# Reshaping a minibinder against a chalcone-flavanone isomerase

The starting design is a helical minibinder of 67 residues that rests its second helix and nearby loops against a chalcone-flavanone isomerase from Planctomycetota.

Target sequence: MLRRVLLCFFMFASIASTVHAEMGSQLKIGEQVLQLNGAGVRTKTFVQIYESGLYLQTPTQNAKAVLDGDELMAIRVRITSGFVNRASLVASLQEGLAQSTNGKPETLARETEQLQQALRDEVKKNDVFDFVYVPNKGLHVLKNGKVQGMIPGLAFKQALFGVWLSDSPVDKELRQAMLAGKHSSY

Starting binder sequence: MSDREFTEEEKRLIKRFMKAAKRLPEKKRRKYQKAFMKRLIASESPKKREELAEWLRQFLEKYEKEQ

A model of the two together, with the target as the first chain:
Amino acid sequence: MLRRVLLCFFMFASIASTVHAEMGSQLKIGEQVLQLNGAGVRTKTFVQIYESGLYLQTPTQNAKAVLDGDELMAIRVRITSGFVNRASLVASLQEGLAQSTNGKPETLARETEQLQQALRDEVKKNDVFDFVYVPNKGLHVLKNGKVQGMIPGLAFKQALFGVWLSDSPVDKELRQAMLAGKHSSY
Amino acid sequence: MSDREFTEEEKRLIKRFMKAAKRLPEKKRRKYQKAFMKRLIASESPKKREELAEWLRQFLEKYEKEQ
Repeated sequence: MLRRVLLCFFMFASIASTVHAEMGSQLKIGEQVLQLNGAGVRTKTFVQIYESGLYLQTPTQNAKAVLDGDELMAIRVRITSGFVNRASLVASLQEGLAQSTNGKPETLARETEQLQQALRDEVKKNDVFDFVYVPNKGLHVLKNGKVQGMIPGLAFKQALFGVWLSDSPVDKELRQAMLAGKHSSY
Repeated sequence: MSDREFTEEEKRLIKRFMKAAKRLPEKKRRKYQKAFMKRLIASESPKKREELAEWLRQFLEKYEKEQ
């Protein structure tokens, strides 16, 4: 068969296996459909923390085009560790924002506060967060498909997506996986 | 500039912790593994990685005294 890709679907030909990084090939936002550009797993010394994927209208391997693009796109994060909670997720994003703003996170303090409010609820294993940038509106934070808040401005989207996609990302191999383009083996 | 990878010393400390924690009684093992996981998840910067490394050194020093 095909690759293990078809296992996600199945219903029938499923084979019991270890958990893998799994991201659906498409993400629907209203009437628009985004394609998975690439996905991977955030790990720390053999420990899987979450998986994340980049969803775009047109595939690319160009990080700058994604960061600077004022067009519909999204990053999906699925929590895979039961040790991740709200406080640790918020702290992780704040640390990433400090790096993606070159050590000047205060330049986006208002927006960072809005992000914290959007992440106010309890976080559990298998929760799915979608960070959806909508041109002319801003970054929408969804939790399990429900809107939790919106943070205006392209600058904040650049900083937040930069956590994964900048030249100083949280996880270099994850960045490469998210920027693989649709030819990735996901 | 942030280094996202653990140093070789940090990796050695983590491996020693994991080996030592397996030898602890179940209640104590769960306590230390939970504390380790929280710190590991928070280790997004060199400063936080050093805080984890110091916590690991303190655990190992105590564990070795009790052996």

On binder helix 2, K34, M37, L40 and I41 cover a hydrophobic patch formed by target V47, I49, F83 and V84. In the following loop, binder E44 makes salt bridges with target R42 and K44.

All structures here are modelled, and every binding effect is a prediction rather than a measurement. Each variant is built on the best design so far, called the template, and compared with it. Residues belong to the binder unless marked as the target's.

## 1. K38Y

What does K38Y do in helix 2?

It is predicted to be helpful, and the variant becomes the template. K38 has no lasting partner, whereas Y38 lies against target A87 and S88, small helical residues that plausibly leave room for a flat ring. The binder also shifts, bringing E5 into salt bridges with target R42 and K44.

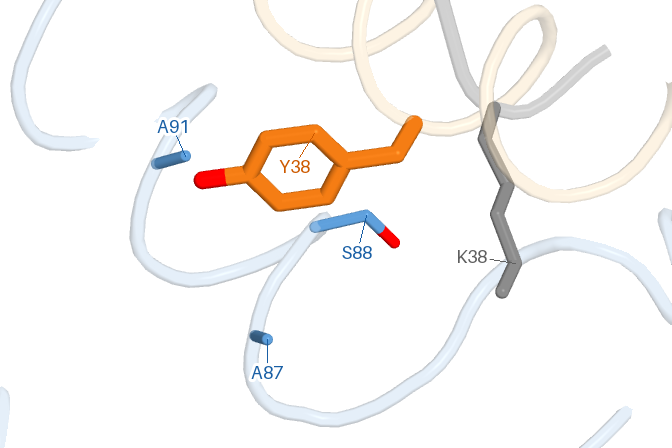
K38Y beside target A87, S88 and A91, with the old side chain gray, the new one orange and target residues blue. Only one of the repeated predictions is pictured each time, with dashes for its possible hydrogen bonds; the text counts only contacts that most of the models share.

## 2. R29K

How does R29K, earlier in helix 2, fare?

The model finds it harmless, with no real gain, so the template stays. Both side chains are positive, and neither keeps contact with the target.

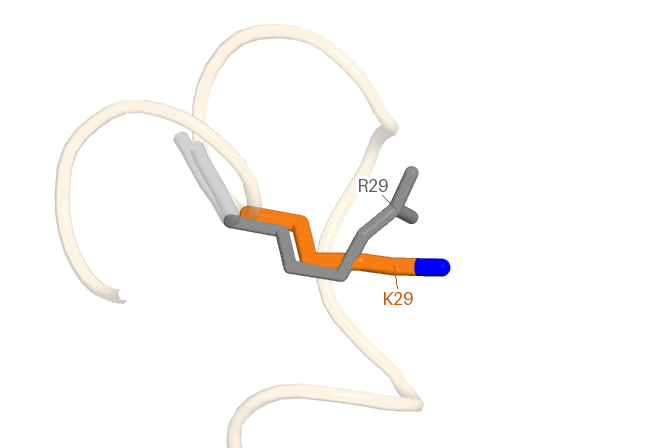
R29K, with no target residue near enough to draw.

## 3. K15E and L40Y

What follows from pairing K15E in helix 1 with L40Y in helix 2?

The modelled interaction gets weaker, and both are dropped. Position 15 trades target F46 for target M1. Y40 reaches target L6 and T45 but lacks leucine's backbone hydrogen bond to target K44. The binder moves and E5 loses its salt bridges, though this variant cannot assign blame to either mutation.

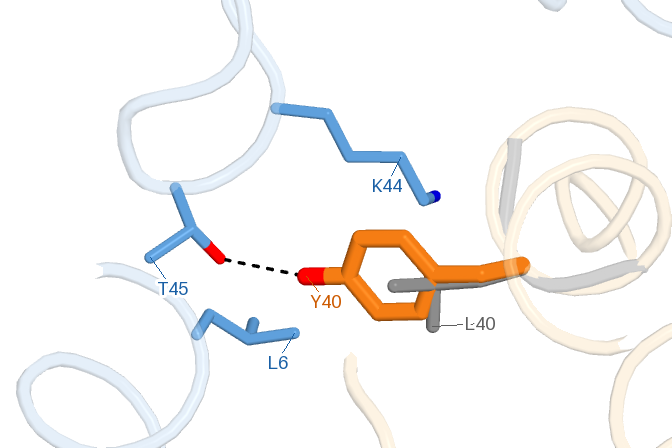
L40Y near target L6, K44 and T45, with the old binder laid onto the new pose.

## 4. R4N and E5M

What happens when the opening loop takes R4N and E5M?

This variant is less likely to bind, by the model, and is set aside. Position 4 only grazes target K172 either way. Uncharged M5 cannot reproduce E5's salt bridges with target R42 and K44, which seems the likelier cost.

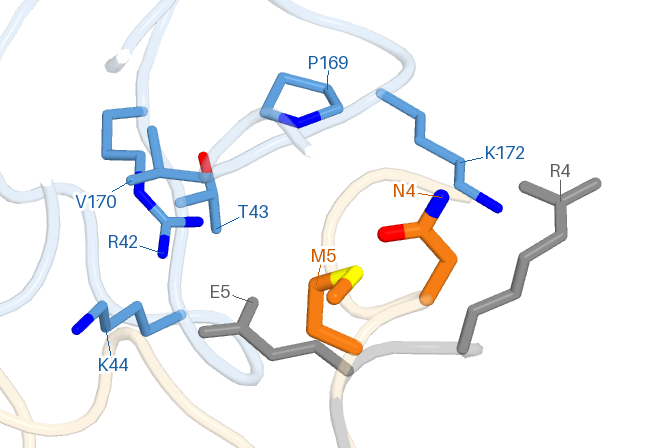
R4N and E5M near target R42, K44 and K172.

## 5. L40Y

What does L40Y do alone?

It is predicted to be harmful, so leucine stays. Y40 keeps the backbone bond to target K44, lies against target F46 and V47, and hydrogen-bonds to the backbone of target T45 and F46. Although I41 loses touch with target I49, the contacts mostly grow and do not readily explain the result.

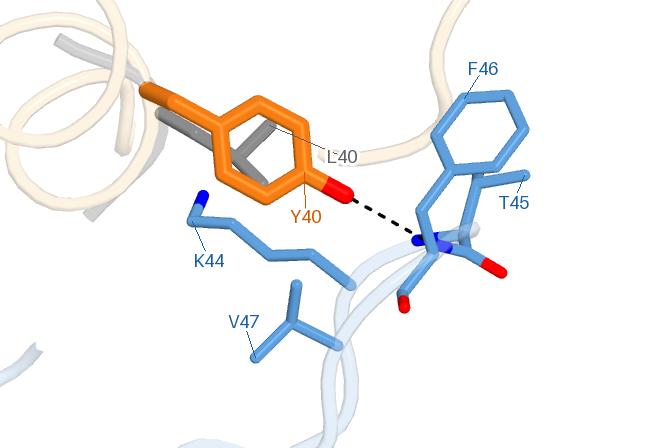
L40Y among target K44, T45, F46 and V47.

## 6. R4S, I14V and I41R

How do R4S in the opening loop, I14V in helix 1 and I41R in helix 2 combine?

Binding becomes far less likely, by the model, and none is kept. No reliable placement of the binder emerges. In the template, R4 grazes target K172, I14 meets target T45, and I41 nestles among target I49, F83, V84 and S88. Putting a charge in that largely nonpolar site is the leading suspect, although I41R is not isolated.

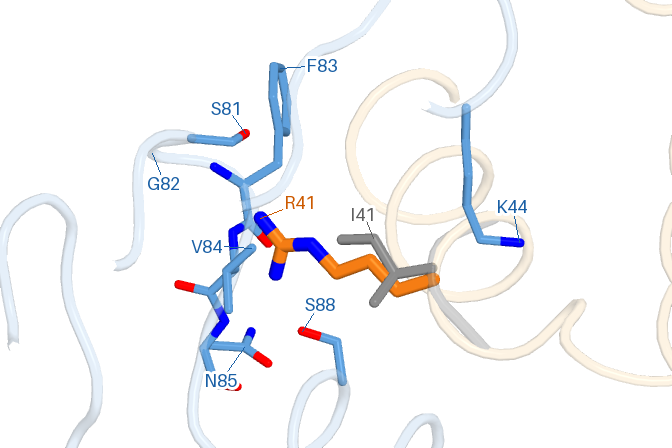
I41R near target F83, V84 and S88, with the variant laid onto the template's pose.

## 7. E44A and P46L

What comes of E44A in the loop after helix 2, together with P46L in helix 3?

The pair weakens the modelled interaction and is discarded. A44 still touches target E95 but gives up the salt bridges with target R42 and K44 and the hydrogen bond to target S92. Position 46 loses only a glancing contact with target Q99. As the binder shifts, D3 takes over E5's salt bridges, apparently without making up the loss.

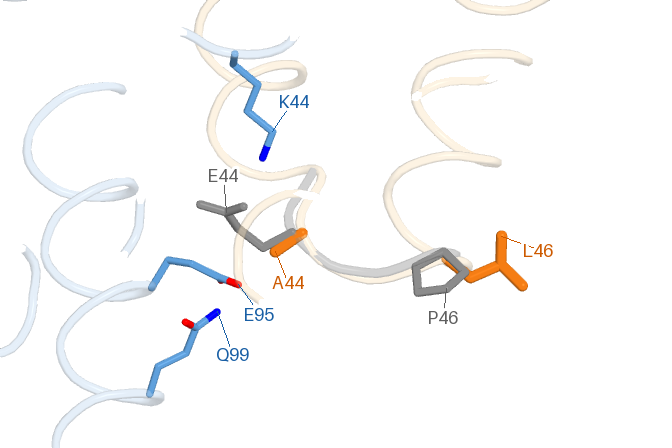
E44A and P46L near target K44, E95 and Q99, with the old binder laid onto the new pose.

## 8. M1Q and E5A

How does the design respond to M1Q and E5A in the opening loop?

Together they are predicted to be harmful, leaving the template unchanged. Position 1 has no steady partner in either form, while A5 forfeits the salt bridges with target R42 and K44. As with E5M, the missing charge probably matters.

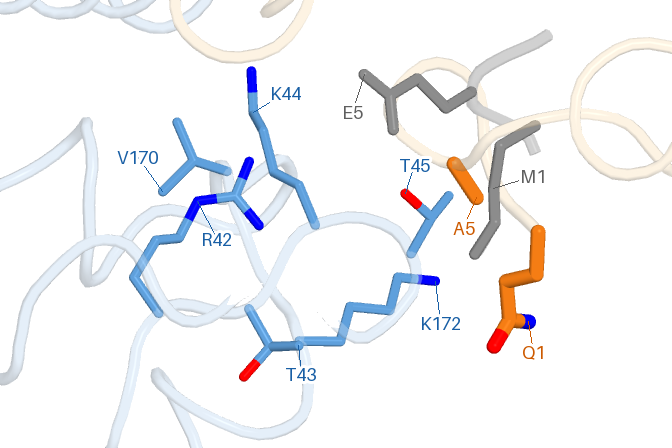
E5A and M1Q, with target R42, K44 and neighbouring residues.

## 9. R30K, K34H and S43A

What is the effect of R30K and K34H in helix 2, with S43A just beyond it?

Predicted binding is about the same, so the template stands. Position 30 remains out of contact, and H34 picks up target F83. A43 loses serine's side-chain hydrogen bond to target K44 but retains the backbone one. Small gains and losses may cancel.

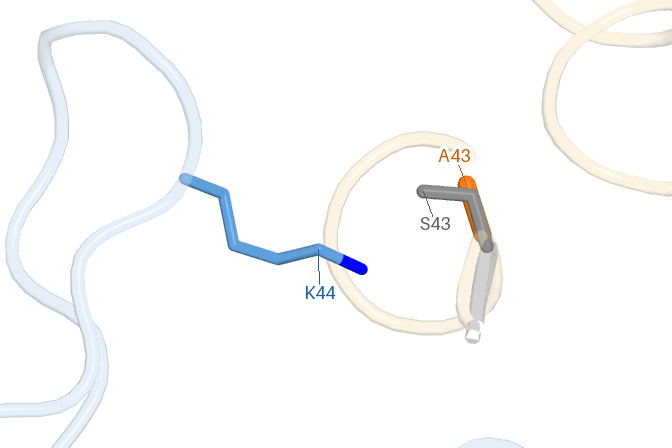
S43A beside target K44.

## 10. L40A

What happens when L40A shortens a side chain in helix 2?

The mutation is predicted to be very harmful and is rejected. L40 presses against target K44 and bonds to it through the backbone, but with alanine the model cannot place the binder confidently. Since tyrosine also falls short, the site seems to suit leucine's size and shape.

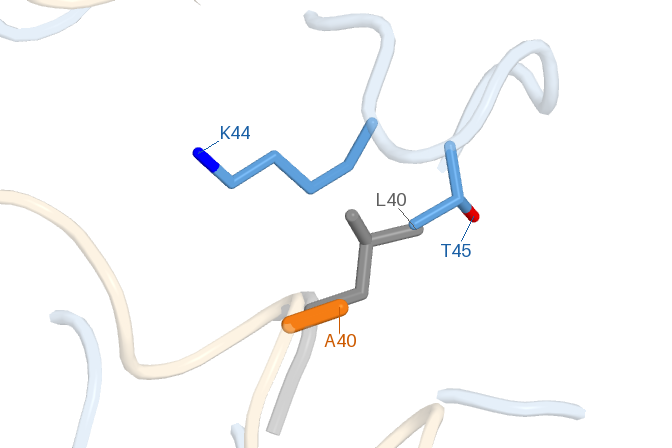
L40A beside target K44 and T45.

## 11. E5R

What does the charge reversal E5R do in the opening loop?

It makes the design far less likely to bind, by the model, so glutamate remains. No dependable bound arrangement is found. Arginine would face target R42 and K44, E5's positive partners, and repulsion could explain why it fares worse than the variants with neutral replacements.

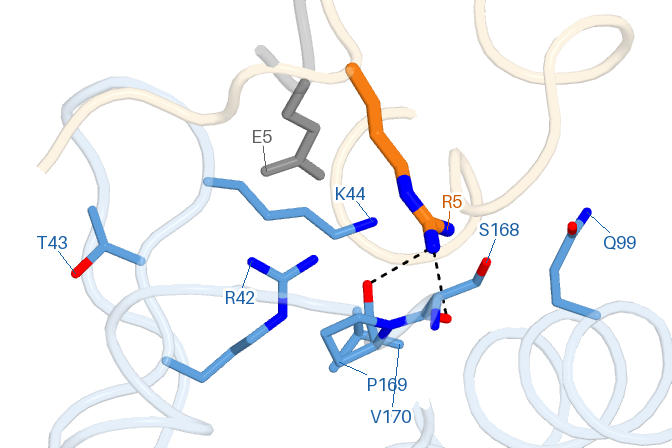
E5R near target R42, K44 and V170.

## 12. E44I

How does E44I fare in the loop after helix 2?

The modelled interaction gets weaker, and the template is retained. I44 still lies against target E95 and V170 but cannot form salt bridges with target R42 and K44 or a side-chain hydrogen bond to target S92. The binder shifts, also breaking E5's salt bridges. Nonpolar bulk appears a poor substitute for this acid.

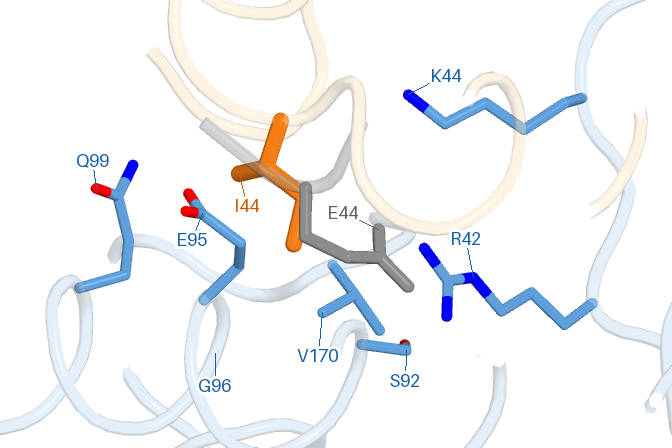
E44I among target R42, K44, S92, E95 and V170.

## 13. M1Q and E5P

What if M1Q accompanies E5P in the opening loop?

The combination is predicted to be harmful and is not carried forward. Q1 merely brushes target Q99, and P5 loses the salt bridges with target R42 and K44. In the shifted pose, Y38 also leaves target A87. Losing the acid is again a plausible cause.

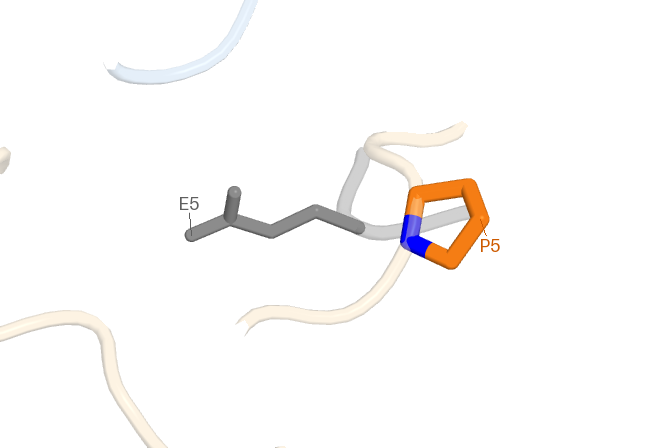
E5P, with the old binder laid onto the new pose and no target residue near enough to draw.

## 14. K34H, I41L and K65H

What results from K34H and I41L in helix 2, plus K65H in the tail?

The modelled interaction gets much stronger, making this the template. H34 meets target F83 and N85, where lysine had no steady contact. L41 keeps target I49 and S88 but exchanges target F83 and V84 for S92. Position 65 stays off the interface.

The binder resettles with F6 against target T45 and with K11 and I14 against target F46. This broader packing may outweigh E5's salt bridges, which disappear. No single mutation can take the credit, and K34H also appears in the neutral variant 9.

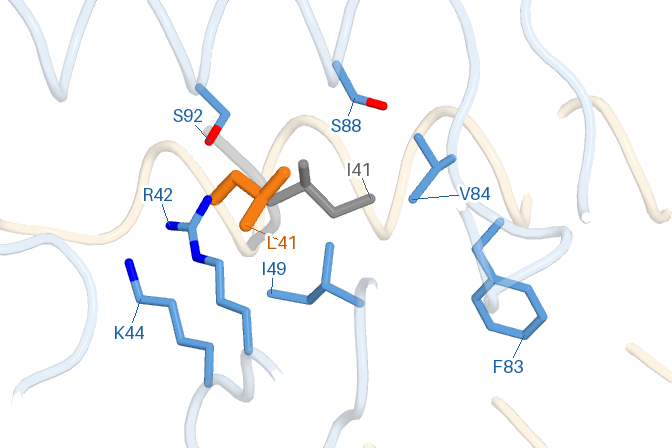
I41L among target I49, F83, V84, S88 and S92.

## 15. H34A, M37L and L40I

How do H34A, M37L and L40I act together along helix 2?

They are predicted to be very harmful, and all are dropped. The model finds no trustworthy pose. In the template, H34 meets target F83 and N85, M37 covers target I49, F83 and V84, and L40 touches target K44 and V47. The replacements are all nonpolar, suggesting that shape matters too, though their effects cannot be separated.

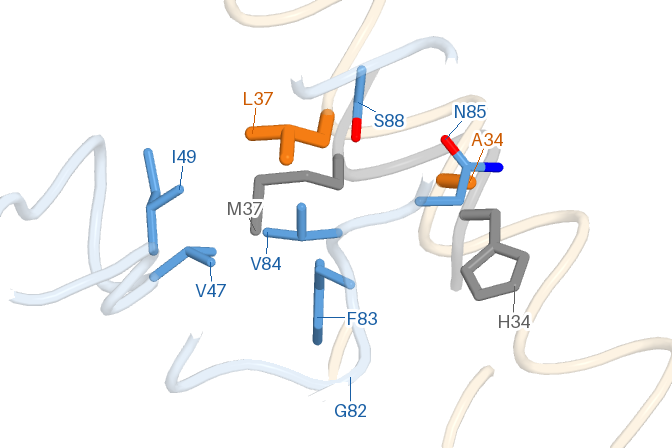
M37L and H34A near target I49, F83, V84 and N85.

## 16. A42T and S43A

What do A42T and S43A do where helix 2 meets the loop?

The variant is more likely to bind, by the model, and becomes the template. T42 gains a faint contact with target A91, while position 43 only skims target K44 before and after. These contacts do not explain the gain.

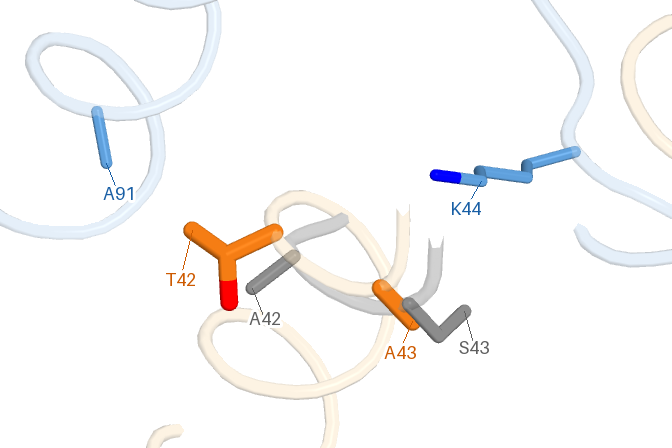
S43A and A42T near target K44 and A91.

## What the predictions favor

Variant 16 is the best design overall, with much stronger predicted binding than the start. It carries K34H, K38Y, I41L, A42T, S43A and K65H.

Final binder sequence: MSDREFTEEEKRLIKRFMKAAKRLPEKKRRKYQHAFMYRLLTAESPKKREELAEWLRQFLEKYEHEQ

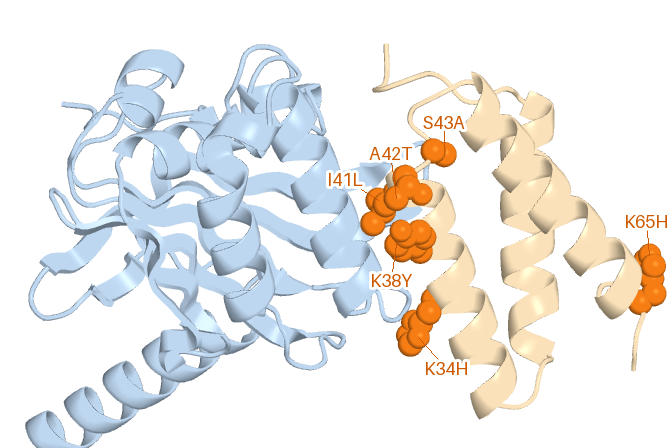
The final complex, with the target pale blue, the binder pale orange and side chains that differ from the start as orange spheres.

The predictions favor a helix that fits nonpolar side chains at positions 37, 40 and 41, here methionine and two leucines, against target V47, I49, F83 and V84. Tyrosine at 38 extends the interface onto target A87, S88 and A91. Histidine at 34 meets target F83 and N85, though its individual value is unresolved, while K11, I14 and K15 surround target F46.

They also favor glutamate at 44, facing target K44. An acid at 5 is preferred in the pose where it reaches target R42 and K44, although the final pose does without those salt bridges.

The changes to avoid are a positive charge at 5, removal of the acid at 44, a much smaller or larger residue at 40 and, less certainly, a charge at 41.